A nanobody against a sugar phosphate isomerase/epimerase

The target is a sugar phosphate isomerase/epimerase from Chloroflexota.

Target sequence: MMAELDTYWVQHGGGDPAFWIRRMTNRMPVVHLKDMTIQDHNIQVMAEVGEGNLNWPAILDACREANVEWYAVEQDICQRDPFESLAISYRNLKAMGLQ

Starting nanobody, numbered sequentially along its chain: DVQLVESGGGLVNPGGSLRLSCAASGRTSSIFLMGWFRQAPGKEREFVVAIEVGGRTYDAVSLEGRFTISRDNAKNTVYLQINSLRPEDTAVYYCASSNIFVEDPRYFLLIMDYWGQGTLVTVSS

A model of the two together, with the target as the first chain:
Amino acid sequence: MMAELDTYWVQHGGGDPAFWIRRMTNRMPVVHLKDMTIQDHNIQVMAEVGEGNLNWPAILDACREANVEWYAVEQDICQRDPFESLAISYRNLKAMGLQ
Amino acid sequence: DVQLVESGGGLVNPGGSLRLSCAASGRTSSIFLMGWFRQAPGKEREFVVAIEVGGRTYDAVSLEGRFTISRDNAKNTVYLQINSLRPEDTAVYYCASSNIFVEDPRYFLLIMDYWGQGTLVTVSS
């Protein structure tokens, strides 16, 4: 059975998304790309991909090494217009080399 | 990389039908979403129909079901069937694909990575 990994929820739970992506090599055709940042008082909130604290170079390298085929880009809670949030995430991912 | 080549455009009478084809080549296993957009003169490009890897289809509500997408996996080709053609359907029709998925079709135009050159459909008035 194929697995799906959500980068935000792995990081939110204290895990390392890149480590788990590599462990799922060839078993995870889809990765859900979500970012997280920390606001005052250590409150974790969702952010546009590339605008938060996740280690995207490591995550994207892991995705390439694990033969991830498709990417779900979404943000469940947006601080701005959801269309603008998606555009920022998409632009950042392309700038970071997502093919 | 993915390369997309559209064909099948031309001049048609109102009320007629037309079938467009889009052949994909290159890294086709990475295609999650593939679909059709159109751009009328002086207008912005707009979503028409799309199909995802699992076979689920999406269509623009404003087009009233007159546009149907289908796929031939063996040929890596999608087809756009256009029925009951109207003069306002005159446009360049573009095939596009992405390895990125979003659930809301309103965002499909934003995430398309690869585009064909387009094929012109003209509906006579």

Every structure and effect described here is computed, not measured.

Engineered into the starting design, S30R tightens predicted binding. The CDR1 serine hydrogen-bonds through its backbone to target W70. Arginine keeps that bond and adds one to the backbone of target Q99, so its longer reach is the likely benefit. This becomes the working design.

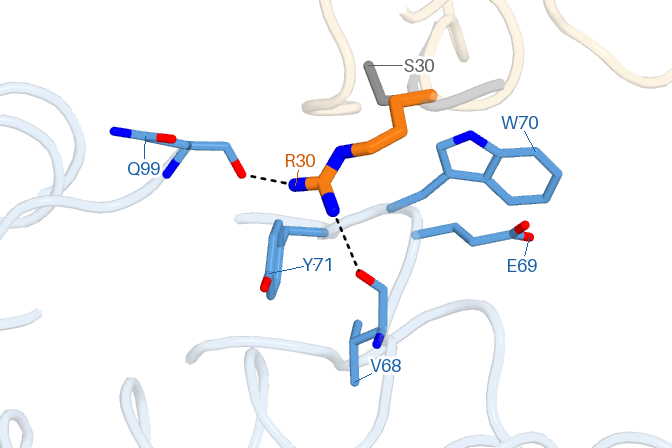
S30R near target E69, W70 and Q99, with the old side chain gray, the new one orange and target residues blue. Here and below, any dashes link polar atoms that lie close in one sampled model; the text counts only contacts that most of the models share.

R30S+F101L should leave predicted affinity about the same. Serine gives up the bond to target Q99. In CDR3, leucine keeps phenylalanine's backbone pairing with target Y71, loses that with V73, and settles against target V30 and A72. Gains and losses may cancel, and neither change is kept.

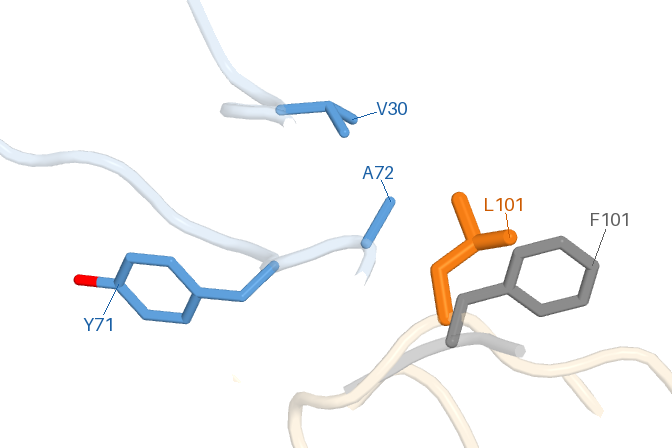
F101L with target V30, Y71 and A72.

F32S+I111F is a probable impairment, and a large one. Beforehand, binder F32 rests on target W70 and binder I111 on target Y90. Afterward, the nanobody cannot be placed reliably, so no new contacts explain the loss. The pair is dropped.

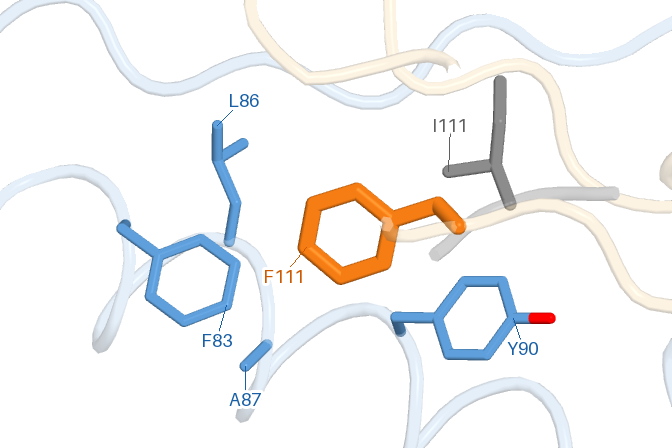
I111F with target F83, L86, A87 and Y90.

Should R27N+V53W+N99H be adopted, a far weaker hold is expected. Binder R27 has no stable partner, V53 lies against target W70, and N99 bonds to the backbone of target Y71 and Q99. The altered complex is too uncertain to show which change is at fault, and all are discarded.

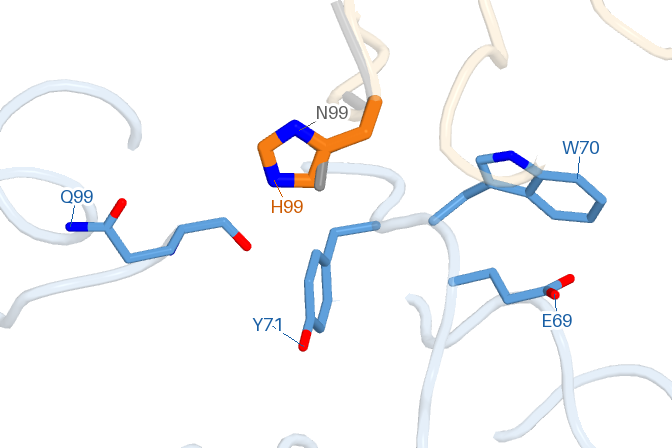
N99H with target E69, W70, Y71 and Q99.

Built into the working design, Y107M+L110V strengthens modelled binding and is carried forward. Tyrosine covers target P82, F83 and L86, whereas methionine lies along the helix over F83, L86, A87 and Y90. Valine keeps leucine's contact with target Y90 but yields A87. A flexible chain beside a smaller neighbor may fit this hydrophobic face better.

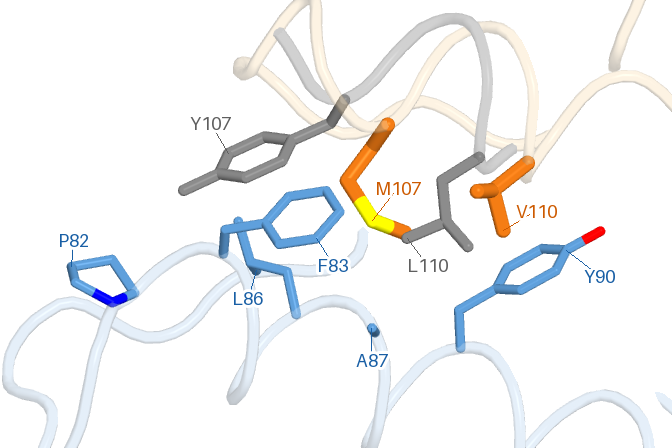
Y107M+L110V with target P82, F83, L86, A87 and Y90.

In silico, R106Y+I111M should lower affinity. Arginine leans on target F83, but tyrosine finds no lasting contact, and binder M107 also leaves F83. Methionine at 111 meets target Y90 as isoleucine does. Disturbed packing around F83 may be the cost, although binder D104 moves onto it. The working design stands.

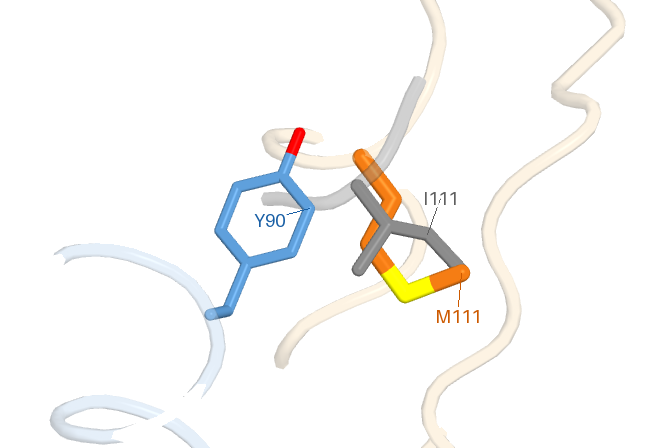
I111M with target Y90.

I31V+F32G is a probable improvement and is kept. Binder residue 31 only grazes target W70 either way, while glycine removes a ring that lay against it. Binder N99 and F101 now pack against W70, suggesting that a slimmer CDR1 lets CDR3 close in.

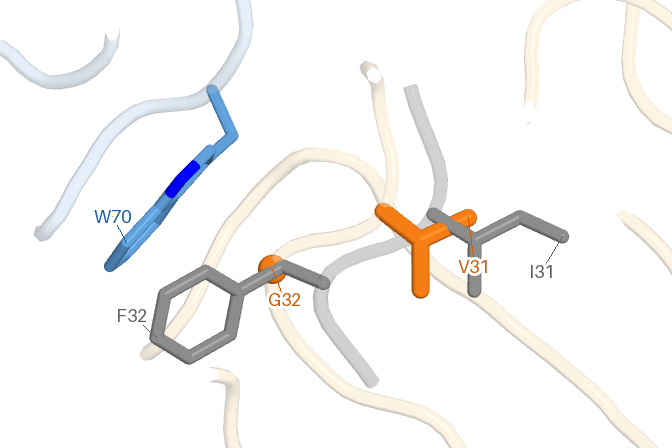
I31V+F32G with target W70.

With S29K+N99R+M107F, the target is predicted to be held about equally tightly. Lysine loses serine's hydrogen bond to target E69, and phenylalanine misses target Y90. Arginine adds bonds to the backbone of target V68 and E69, but binder R30 lets go of E69 and Q99. The two arginines may compete for one site, and the changes are set aside.

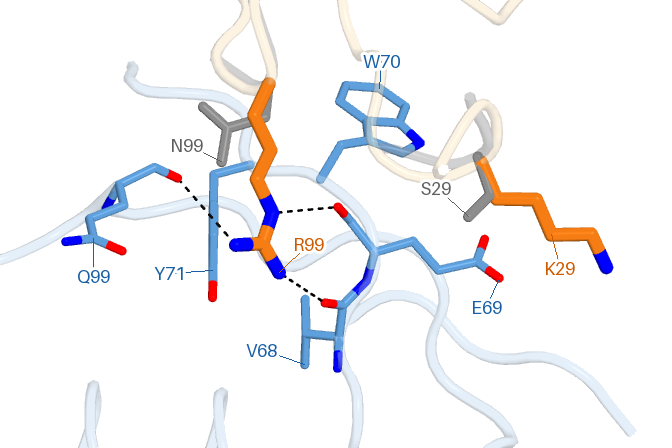
S29K+N99R with target V68, E69, W70, Y71 and Q99.

Introducing R30S+I100L loosens predicted binding. Serine lacks arginine's packing against target E69 and its bond to Q99, while leucine trades target L98 for Y71. Either loss could matter, and both changes are rejected.

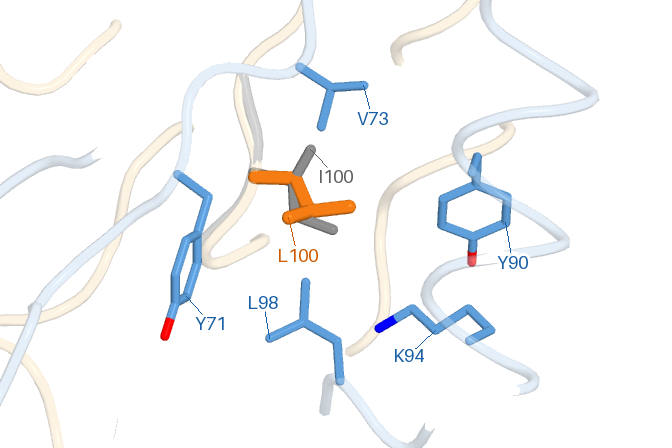
I100L with target Y71, V73, Y90 and L98.

M107V should sharply lower computed affinity and is not kept. Valine still touches target F83 and L86 but no longer reaches A87 and Y90. This step isolates the position, and suggests that a short, branched side chain cannot span the helix face.

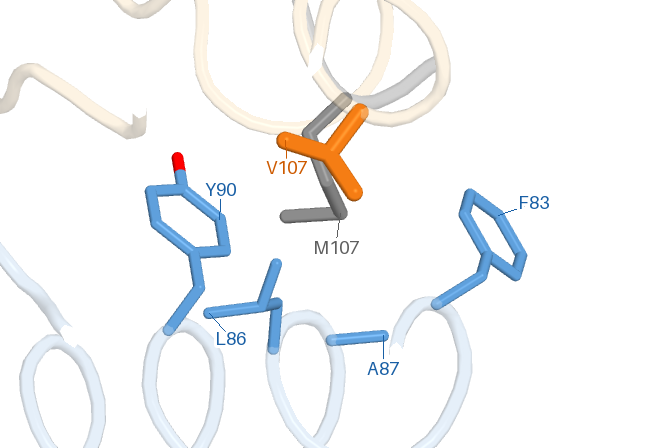
M107V with target F83, L86, A87 and Y90.

For R30I+D104F, severe impairment is probable. Phenylalanine packs against target F83 and L86, which aspartate only skims, but binder M107 loses target Y90. Isoleucine, with no polar side chain, abandons target E69 and Q99, and binder S29 also leaves E69. The added hydrophobic contact apparently cannot repay these losses, and the pair is dropped.

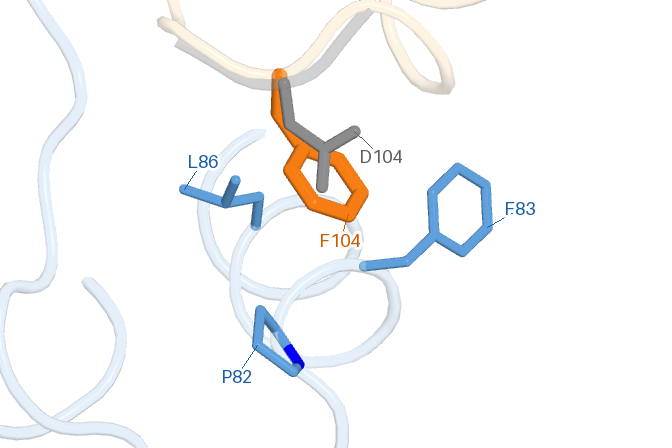
D104F with target P82, F83 and L86.

Should I100V be adopted, the predicted hold stays much the same. Valine, one carbon smaller, keeps target V73 and Y90 and loses L98, which therefore seems dispensable. The working design retains isoleucine.

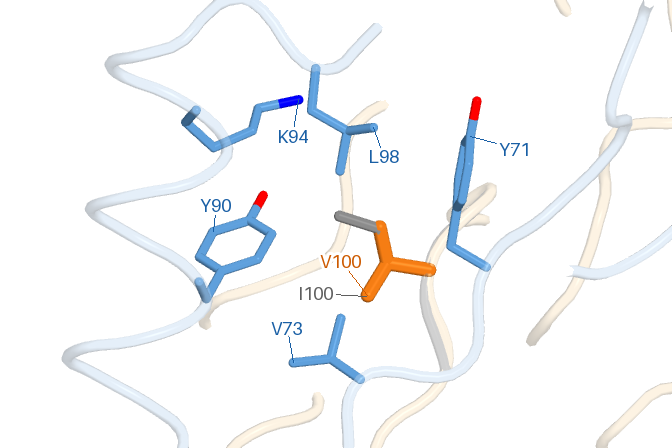
I100V with target V73, Y90 and L98.

Placed in the working design, V110M roughly preserves modelled binding. Both side chains rest against target Y90, and a new backbone hydrogen bond to that residue brings no evident gain. Valine stays at this step.

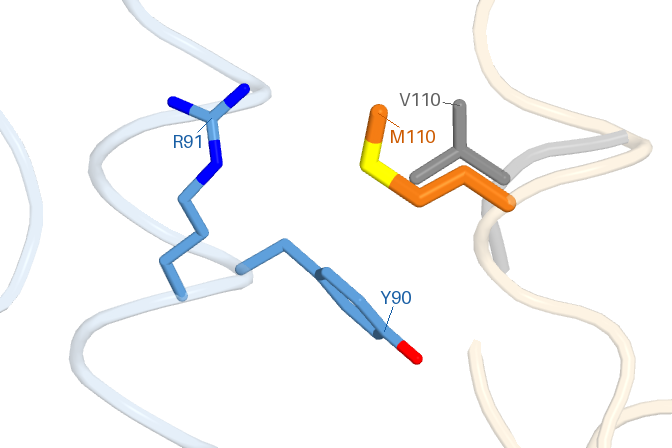
V110M with target Y90 and R91.

By computation, G32M+F101N should reduce affinity. Methionine reaches target W70 and Y71, where glycine offers little, while binder residues 99 and 101 lose their packing against W70. Asparagine preserves the backbone pairing with target Y71 and V73, so the cost plausibly lies in side-chain fit. Neither change is kept.

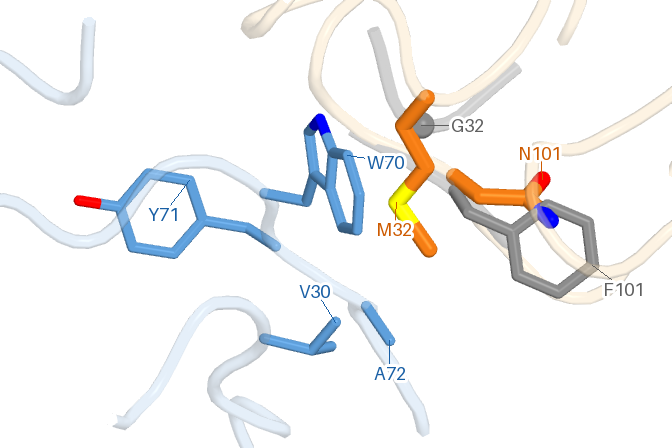
G32M+F101N with target V30, W70, Y71 and A72.

V53A is a probable wash and is not taken up. Alanine in CDR2 still meets target W70, so valine's extra methyl groups seem to add little.

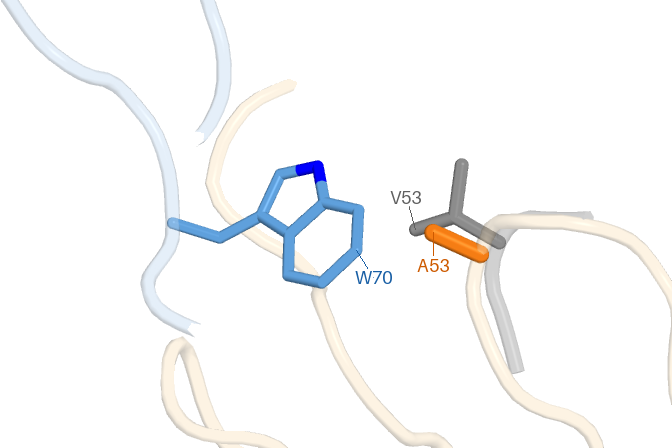
V53A with target W70.

If V53L is adopted, the target is expected to be held more weakly. Leucine contacts target W70 just as valine does, so the contacts do not explain the loss, though space may be tight. Valine stays.

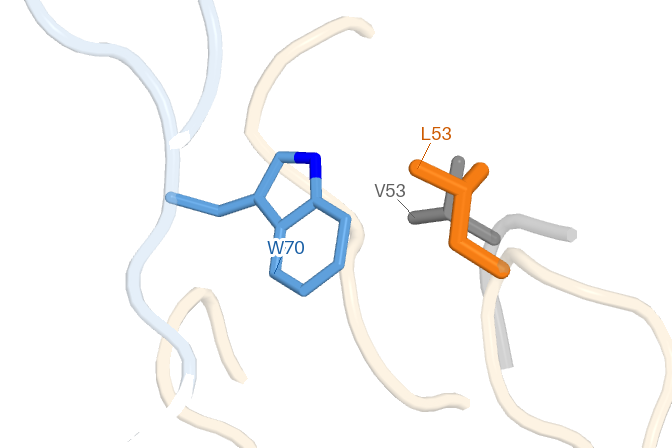
V53L with target W70.

Engineered into the working design, N99Q+F101I+R106G greatly loosens predicted binding and is rejected. Glutamine and isoleucine maintain the backbone pairing, with glutamine bonding to target E69 in place of Q99. Glycine forfeits arginine's salt bridge to target D81 and most of its contact with F83, a plausible but unisolated cause.

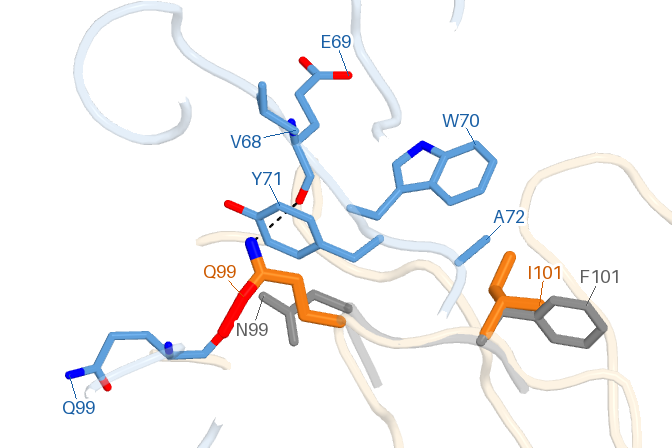
N99Q+F101I with target E69, W70, Y71 and Q99.

In silico, G32D+R106P should lower affinity steeply. Proline still touches target F83 but cannot pair with D81. Aspartate loses glycine's faint contact with target W70, and binder S29 and R30 lose their bonds to target E69 and Q99, perhaps because the new charge repels E69. The working design is unchanged.

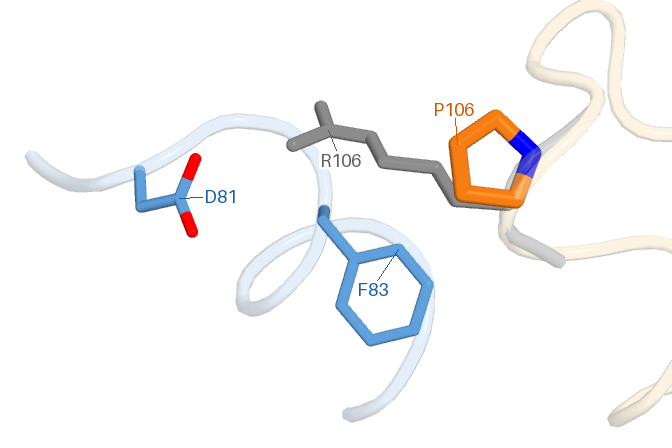
R106P with target D81 and F83.

N99I+I100V+V110M is a probable improvement and is adopted. Isoleucine keeps the backbone bond to target Y71, and exchanges asparagine's W70 contact and Q99 hydrogen bond for packing against Y71 and Q99. Valine holds target V73 and Y90 without L98, and methionine adds target A87 to Y90. Since I100V and V110M are each about neutral alone, the gain likely comes from N99I or from the combination.

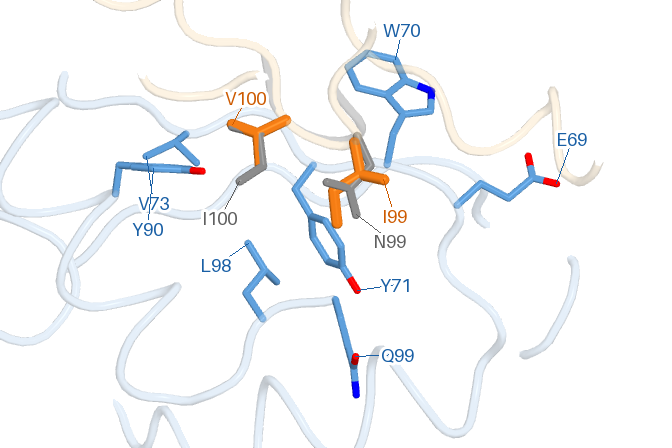
N99I+I100V with target W70, Y71, V73, Y90, L98 and Q99.

The best design thus carries S30R+I31V+F32G+N99I+I100V+Y107M+L110M. Its interface is confidently modelled, and it is predicted to bind far better than the start.

Final sequence: DVQLVESGGGLVNPGGSLRLSCAASGRTSRVGLMGWFRQAPGKEREFVVAIEVGGRTYDAVSLEGRFTISRDNAKNTVYLQINSLRPEDTAVYYCASSIVFVEDPRMFLMIMDYWGQGTLVTVSS

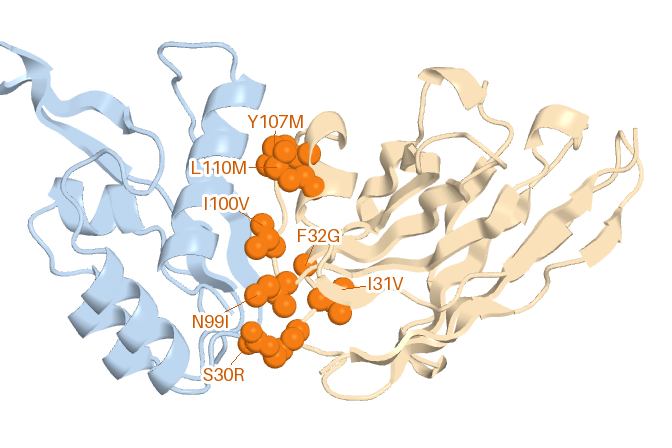
The whole final complex, with the target pale blue, the binder pale orange and side chains that differ from the start as orange spheres.

The predictions favor a binder whose CDR3 pairs with the target's strand and covers the neighboring helix. Binder positions 99 and 101 bond backbone to backbone with target Y71 and V73, and do best within a hydrophobic run of I99, V100, F101 and V102. The helix face of target F83, L86, A87 and Y90 calls for a long hydrophobic side chain such as methionine at binder 107, supported by M110 and I111. Polar anchors complete the site: binder S29 and R30 engage target E69, R30 also reaches the backbone of target Q99, and binder R106 and D113 form salt bridges with target D81 and K94, respectively.

Around target W70, the predictions favor small binder residues, with V31 and G32 together and valine or alanine at 53. They disfavor valine at 107 and leucine at 53 and, on the less direct evidence of combined changes, replacing R30 or R106, altering I111, or placing an acid at 32.